Designing a helical binder for a Flavobacteriales DUF7793 protein

The site on this DUF7793 domain-containing protein from a Flavobacteriales bacterium mixes aromatic and aliphatic side chains with charged ones. A binder has to cover the greasy surface while leaving the charges paired or in water. Nothing here has been measured: all structures and outcomes are computed predictions.

Target: MLPLGKARPFELWREQDRLHLHLASGTRVGVREMKELLRLIEALDPGRMCPVLYWQDELVQVDVRARDLLRRACRGQGRAVGFVVRDVADRVQGNFFQRFHRPRFPFRVCHDQEDALRWFRERRQAIQLGMPR

Starting binder: EEEEEEEEKKNALKELIKELEELLEQIEQEVEKHGIKKDIDKKLKKYKKKIEKFKARLDEDDGEDYADLFEELEKLLFGIKELLKKLKKLAQ

A model of the two together, with the target as the first chain:
Amino acid sequence: MLPLGKARPFELWREQDRLHLHLASGTRVGVREMKELLRLIEALDPGRMCPVLYWQDELVQVDVRARDLLRRACRGQGRAVGFVVRDVADRVQGNFFQRFHRPRFPFRVCHDQEDALRWFRERRQAIQLGMPR
Amino acid sequence: EEEEEEEEKKNALKELIKELEELLEQIEQEVEKHGIKKDIDKKLKKYKKKIEKFKARLDEDDGEDYADLFEELEKLLFGIKELLKKLKKLAQ
Repeated sequence: MLPLGKARPFELWREQDRLHLHLASGTRVGVREMKELLRLIEALDPGRMCPVLYWQDELVQVDVRARDLLRRACRGQGRAVGFVVRDVADRVQGNFFQRFHRPRFPFRVCHDQEDALRWFRERRQAIQLGMPR
Repeated sequence: EEEEEEEEKKNALKELIKELEELLEQIEQEVEKHGIKKDIDKKLKKYKKKIEKFKARLDEDDGEDYADLFEELEKLLFGIKELLKKLKKLAQ
């Protein structure tokens, strides 16, 4: 395995009102990688104002221990994550994370990007009005 | 509280198994529709058999088995994803 000199297995960037996270085909995210992702997200958005628009290519694996770390990292005040799924297998994976690991941050399996963006807008409005999340 | 969380994990595993069965049914329909190779059909039969074994194991109800069963189901899902990738290539 030659990890040196390779591009990162993910792309992470911030636009004005959201973060984008994309995991490339064949990426495996363990505890070490998840800690690094969480650190980078915090660096890009220390005010915790942005939800994350997340999608993945084929054969991406996120270890159980990494999912557990993510579940605990945002104790009810975490940023929203919209998982945009492009096939049924990713939908099953997202549903399993939601039901089995039960994230402590707002998490939603979304049909497409517009579905996720609509949800982000609804959350933002509720926060601005001081409504319960 | 931990016992309630374990019961919820069992329910989540039941729902995952159901979703995997639905996924395999969709793959079967695509295989039949396109008349695709017998070796893929053989793999589908193997996955169905594994799912039936998982259902039986889940009924036996052991908390330690939930974590092991979860990992095995993830391997099965990953194998199904590899099969879907192969099917997409063959359909082109």

The binder's first helix lies along the target's helical V88, V92, F96, R99 and F100. Its third helix reaches from F100 past R67 and D90 to the loop holding E58, L59 and Q61. Each design makes one or more swaps in the best design so far.

With L16F in the first helix, the binder is predicted to grip the target better. Leucine touches only the target's F96, whereas the ring spans V92 and F96, probably burying more nonpolar surface. The swap is kept.

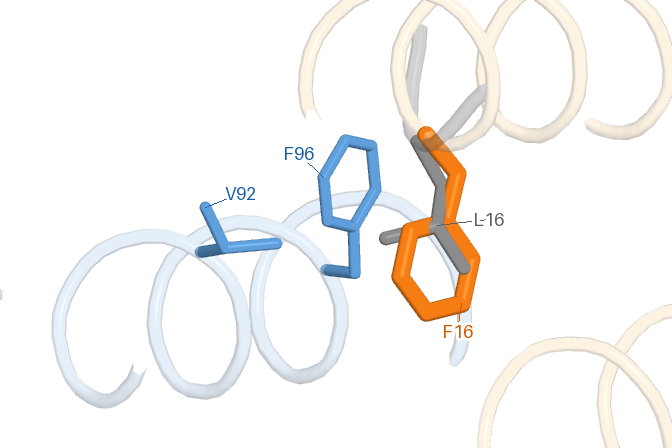
L16F beside the target's V92 and F96, with the old side chain gray, the new one orange and target residues blue. In every panel, a dashed line is a polar contact in that particular model; the description keeps to bonds found in a majority of the models.

Carrying E19L, one turn along, the binder forms a weaker predicted interaction than the best design so far. Glutamate lies against the target's V92 and F96, and leucine against V88, A89 and V92. The binder's L13, F16 and L23 lose hydrophobic contacts, suggesting that the new packing unsettles the helix. E19 stays.

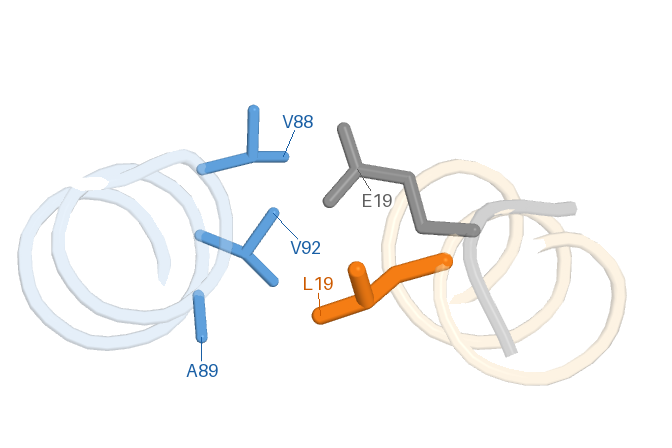
E19L near the target's V88, A89 and V92, with the old binder overlaid on the new pose.

If A67L is introduced into the third helix, binding is expected to weaken. Alanine only grazes the target's F100, while leucine reaches V64. That added contact does not explain the loss, and alanine is retained.

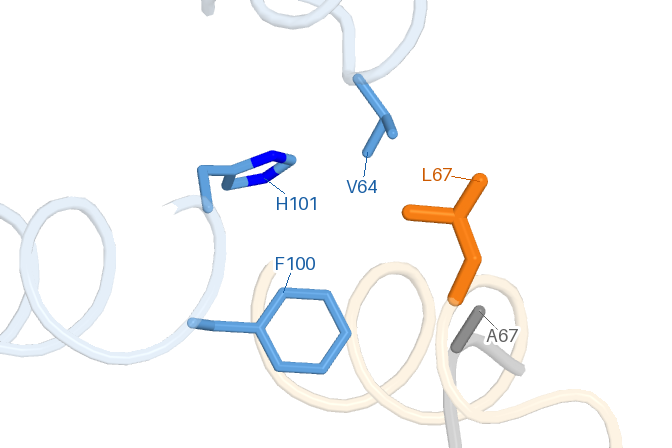
A67L with the target's V64, F100 and H101.

With E15D in the first helix, affinity will probably increase. Glutamate rests on the target's F96; aspartate also meets R99 and forms a salt bridge with it, so the shorter acid seems to place its charge better. Farther off, the binder's K85 gains the target's L59, and K88 pairs with E58. D15 is carried forward.

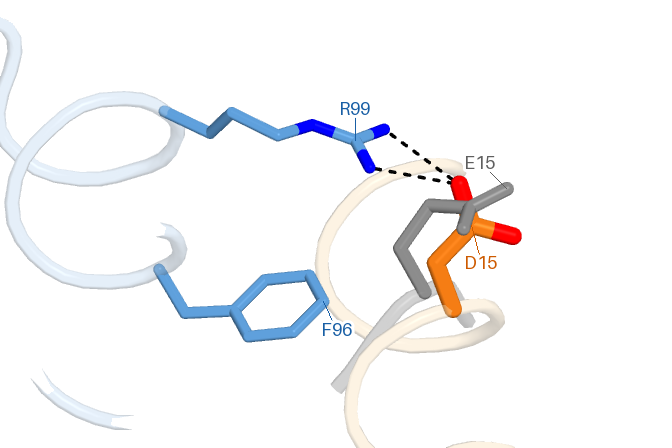
E15D with the target's F96 and R99.

With E19D, the modelled grip is worse. Aspartate keeps the target's V92 but loses F96, and the binder's D15, L77 and K85 also shed contacts, although L13 and L23 gain some. Shorter reach may be the cost here. The swap is set aside.

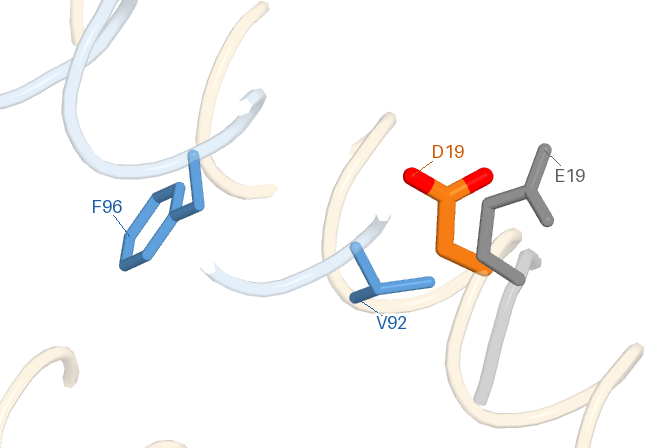
E19D with the target's V92 and F96.

Carrying Y66F in the third helix, the binder is predicted to match the best design so far. Either ring sits against the target's F100, so the hydroxyl appears to add little. Y66 remains.

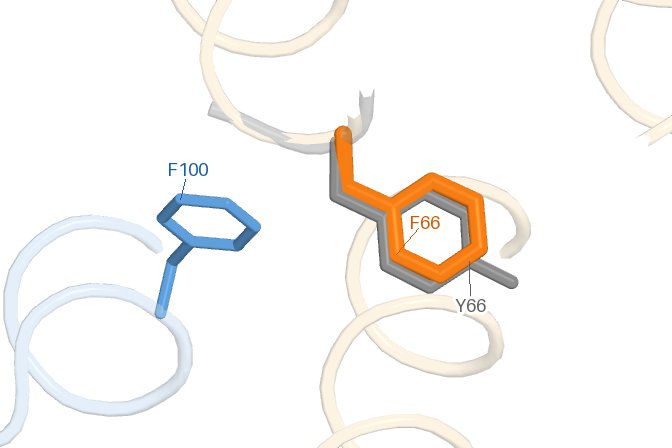
Y66F beside the target's F100.

If E8R, A12V and E19D are introduced together, binding is expected to improve. E8 only brushes the target's R102, whereas arginine lies against it despite the like charge and hydrogen-bonds to the backbone of R99 and F100. The binder's E5 now pairs with R102. Valine extends alanine's contact with R99 to F96 and F100, and D19 touches V92 and F96 as glutamate did. E19D was unfavorable alone, so the gain plausibly comes from the other swaps, but neither is isolated. All three are kept.

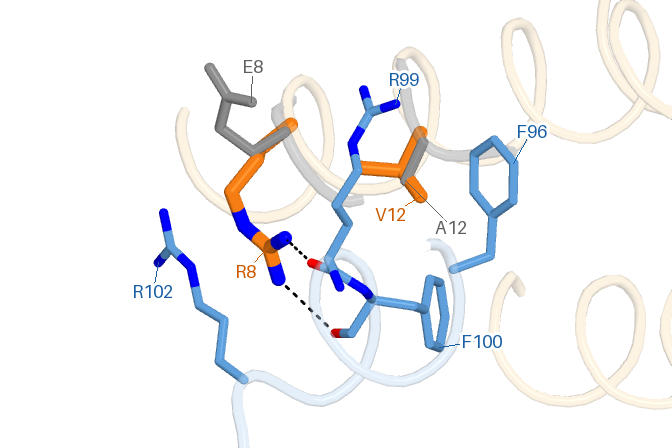
E8R and A12V with the target's F96, R99, F100 and R102.

With K75Q in the third helix, affinity will probably stay put. Neither side chain makes lasting contact with the target, and lysine stays.

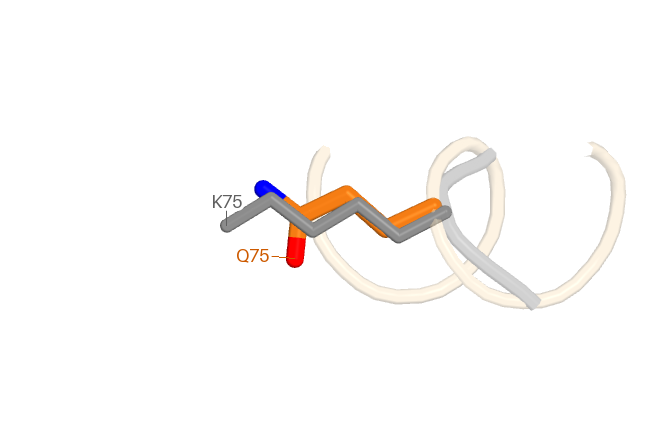
K75Q, with no target residue close enough to draw.

With F78T, the predicted grip is far worse. Phenylalanine lies on the target's loop at L59 and Q61, and with threonine the binder has no reliably placed pose. The ring likely anchors this end of the interface in a way a small polar residue cannot. F78 is retained.

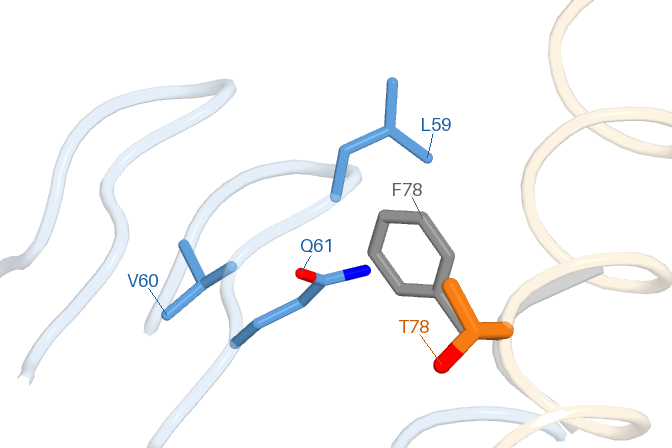
F78T with the target's L59, V60 and Q61.

Carrying F16Y, A67D and E74I, the binder forms a weaker predicted interaction. Tyrosine keeps the target's V92 and F96, and D67, like alanine, hardly reaches F100. Isoleucine gives up the salt bridge to the target's R67, which the binder's E71 takes over. The binder's K81, K85 and K88 also lose contacts with Q93, L59 and E58, respectively. No single swap can be blamed, and none is kept.

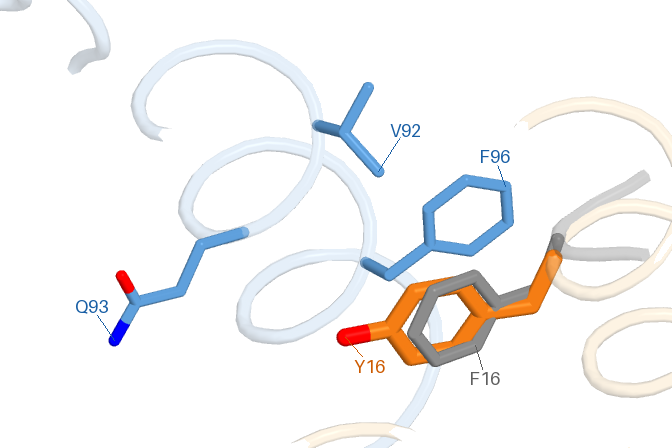
F16Y with the target's V92, Q93 and F96.

If F70G is introduced into the third helix, binding is predicted to improve. The ring presses against the target's F96, F100 and H101, while glycine merely skims the first two. The binder's L13 and E74 now reach F96 and L23 reaches A89, though D15 and D19 leave F96 and R8 loses its hydrogen bond to F100. The ring may have been crowding the target's aromatics. G70 is carried forward.

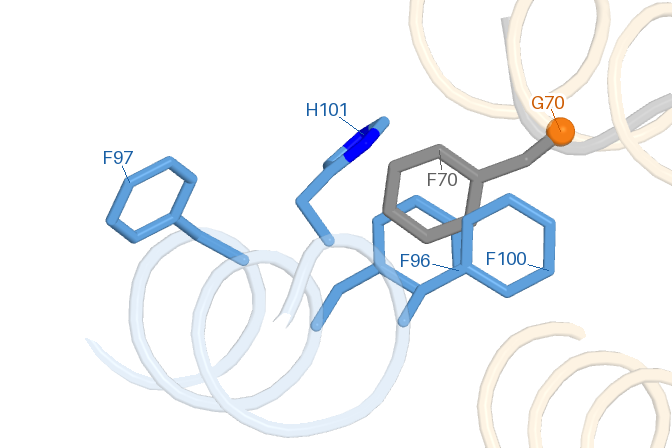
F70G with the target's F96, F97, F100 and H101.

With L13H in the first helix, affinity will probably decrease. Both residues touch the target's F96 and F100, but polar histidine presumably suits those rings less well. The binder's Y66 gains F100, while K85 loses its salt bridge to the target's E58. Leucine stays.

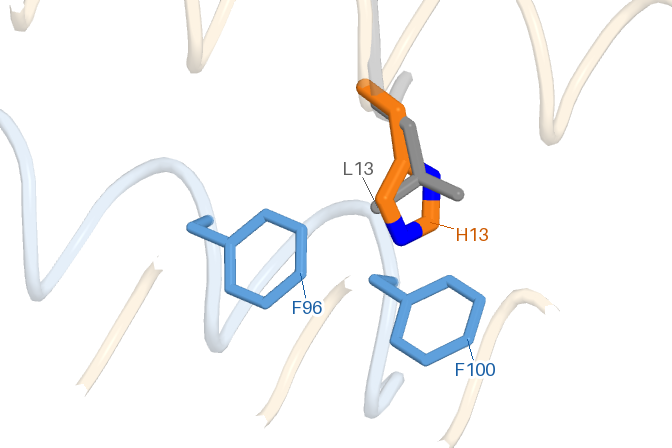
L13H with the target's F96 and F100.

With L84F in the third helix, the modelled grip is about the same. Leucine is only just within reach of the target's A89, and the ring finds no steady partner, so the position seems peripheral. L84 remains.

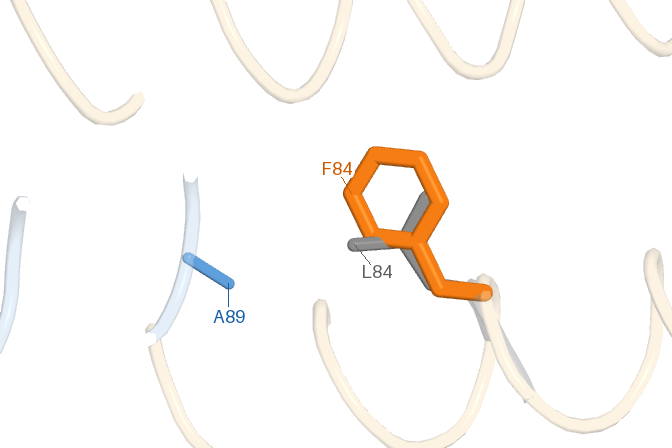
L84F near the target's A89.

Carrying F16M, E74Y and K81N, the binder is expected to interact more weakly than the best design so far. Methionine still covers the target's V92 and F96. Tyrosine trades the R67 salt bridge for packing there and a hydrogen bond to Q93. Asparagine keeps A89 but loses lysine's salt bridge to D90 and hydrogen bond to Q93. New charge pairs form with the target's R91 and R67, while the binder's V12, L13 and L23 lose hydrophobic contacts. The causes cannot be separated, and all three swaps are dropped.

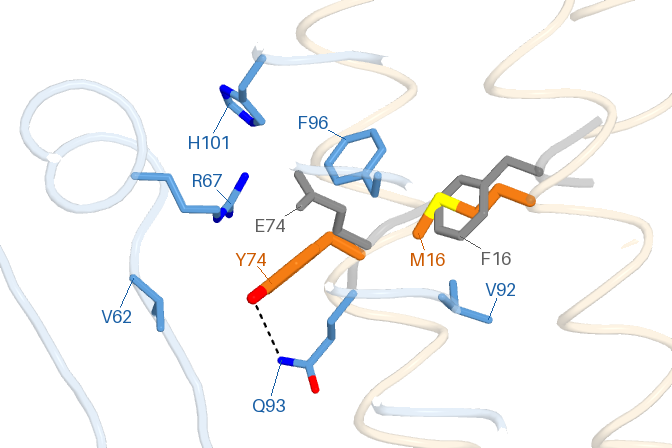
F16M and E74Y with the target's V62, R67, V92, Q93, F96 and H101.

If K9Q, F16L and E74P are introduced, predicted binding weakens sharply. Glutamine keeps lysine's contact with the target's F100, but leucine loses V92, reversing an earlier gain. Proline still touches F96 but cannot pair with R67, and it may distort the third helix. These effects probably combine, and none of the swaps is kept.

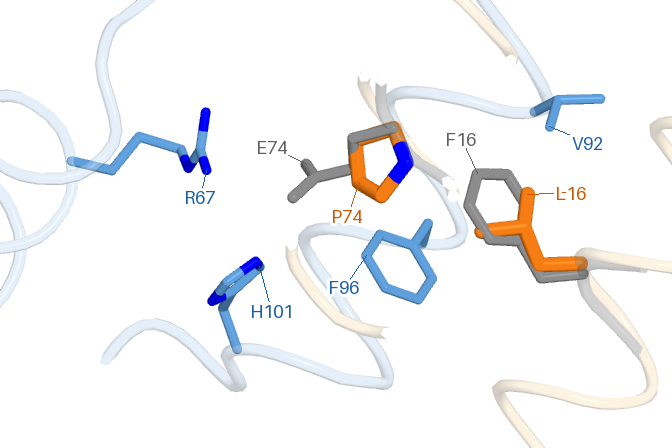
F16L and E74P with the target's R67, V92, F96 and H101.

With G70A, affinity will probably stay about level. The methyl group makes fuller contact with the target's F96 and F100 than glycine does, consistent with room for a small side chain. Glycine stays.

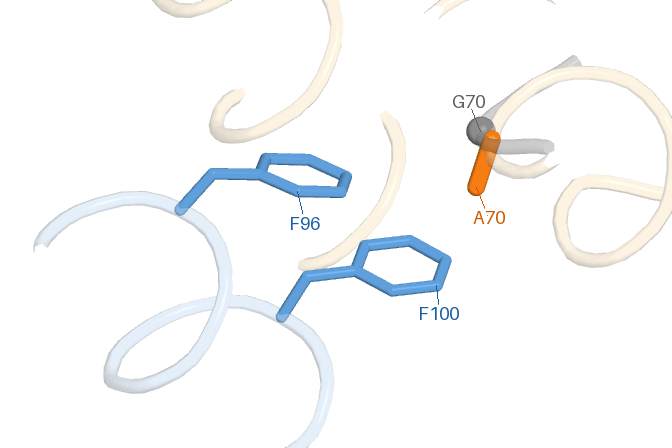
G70A with the target's F96 and F100.

With L77Y in the third helix, the predicted grip is worse. Leucine touches the target's Q93; tyrosine adds A89 and V92 and hydrogen-bonds to the A89 backbone. However, the binder's K81 loses its hydrogen bond to Q93, and F78 shifts from L59 to V60, suggesting that the bulk displaces useful neighbors. L77 is retained.

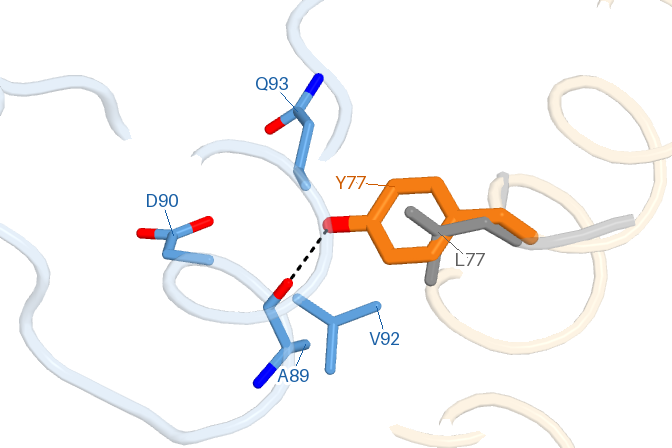
L77Y with the target's A89, D90, V92 and Q93.

The best design overall carries E8R, A12V, E15D, L16F, E19D and F70G. It is predicted to bind far better than the starting binder, with a confidently modelled interface.

Final binder: EEEEEEERKKNVLKDFIKDLEELLEQIEQEVEKHGIKKDIDKKLKKYKKKIEKFKARLDEDDGEDYADLGEELEKLLFGIKELLKKLKKLAQ

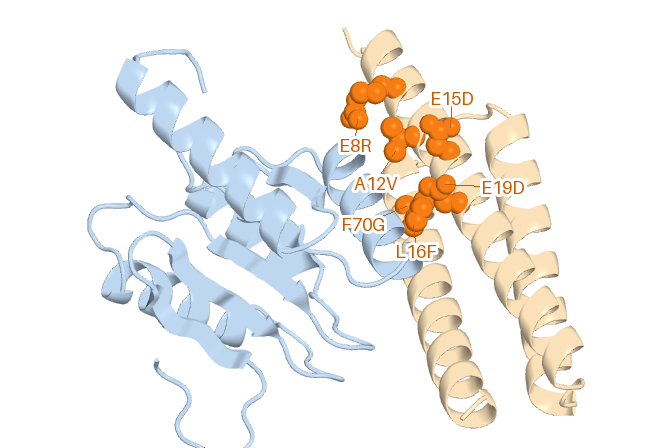
The final complex, with the target pale blue, the binder pale orange and side chains that differ from the start as orange spheres.

The predictions favor nonpolar cover for the target's V92, F96 and F100, with phenylalanine at binder position 16 and leucine at 13, and glycine or alanine at 70. They also favor a ring at 78 against the target's L59 and Q61, and a short acid at 15 facing R99. R8 and V12 are supported only as part of a combination. The best design also pairs the binder's E5, E74, K81, K85 and K88 with opposite charges on the target's R102, R67, D90 and E58, though none is tested alone.

The swaps to avoid, on these predictions, are threonine at 78, histidine at 13, leucine at 19 or 67, tyrosine at 77 and probably proline within the third helix. Extra contacts help less than fit, since a larger side chain can reach more of the target while disturbing its neighbors.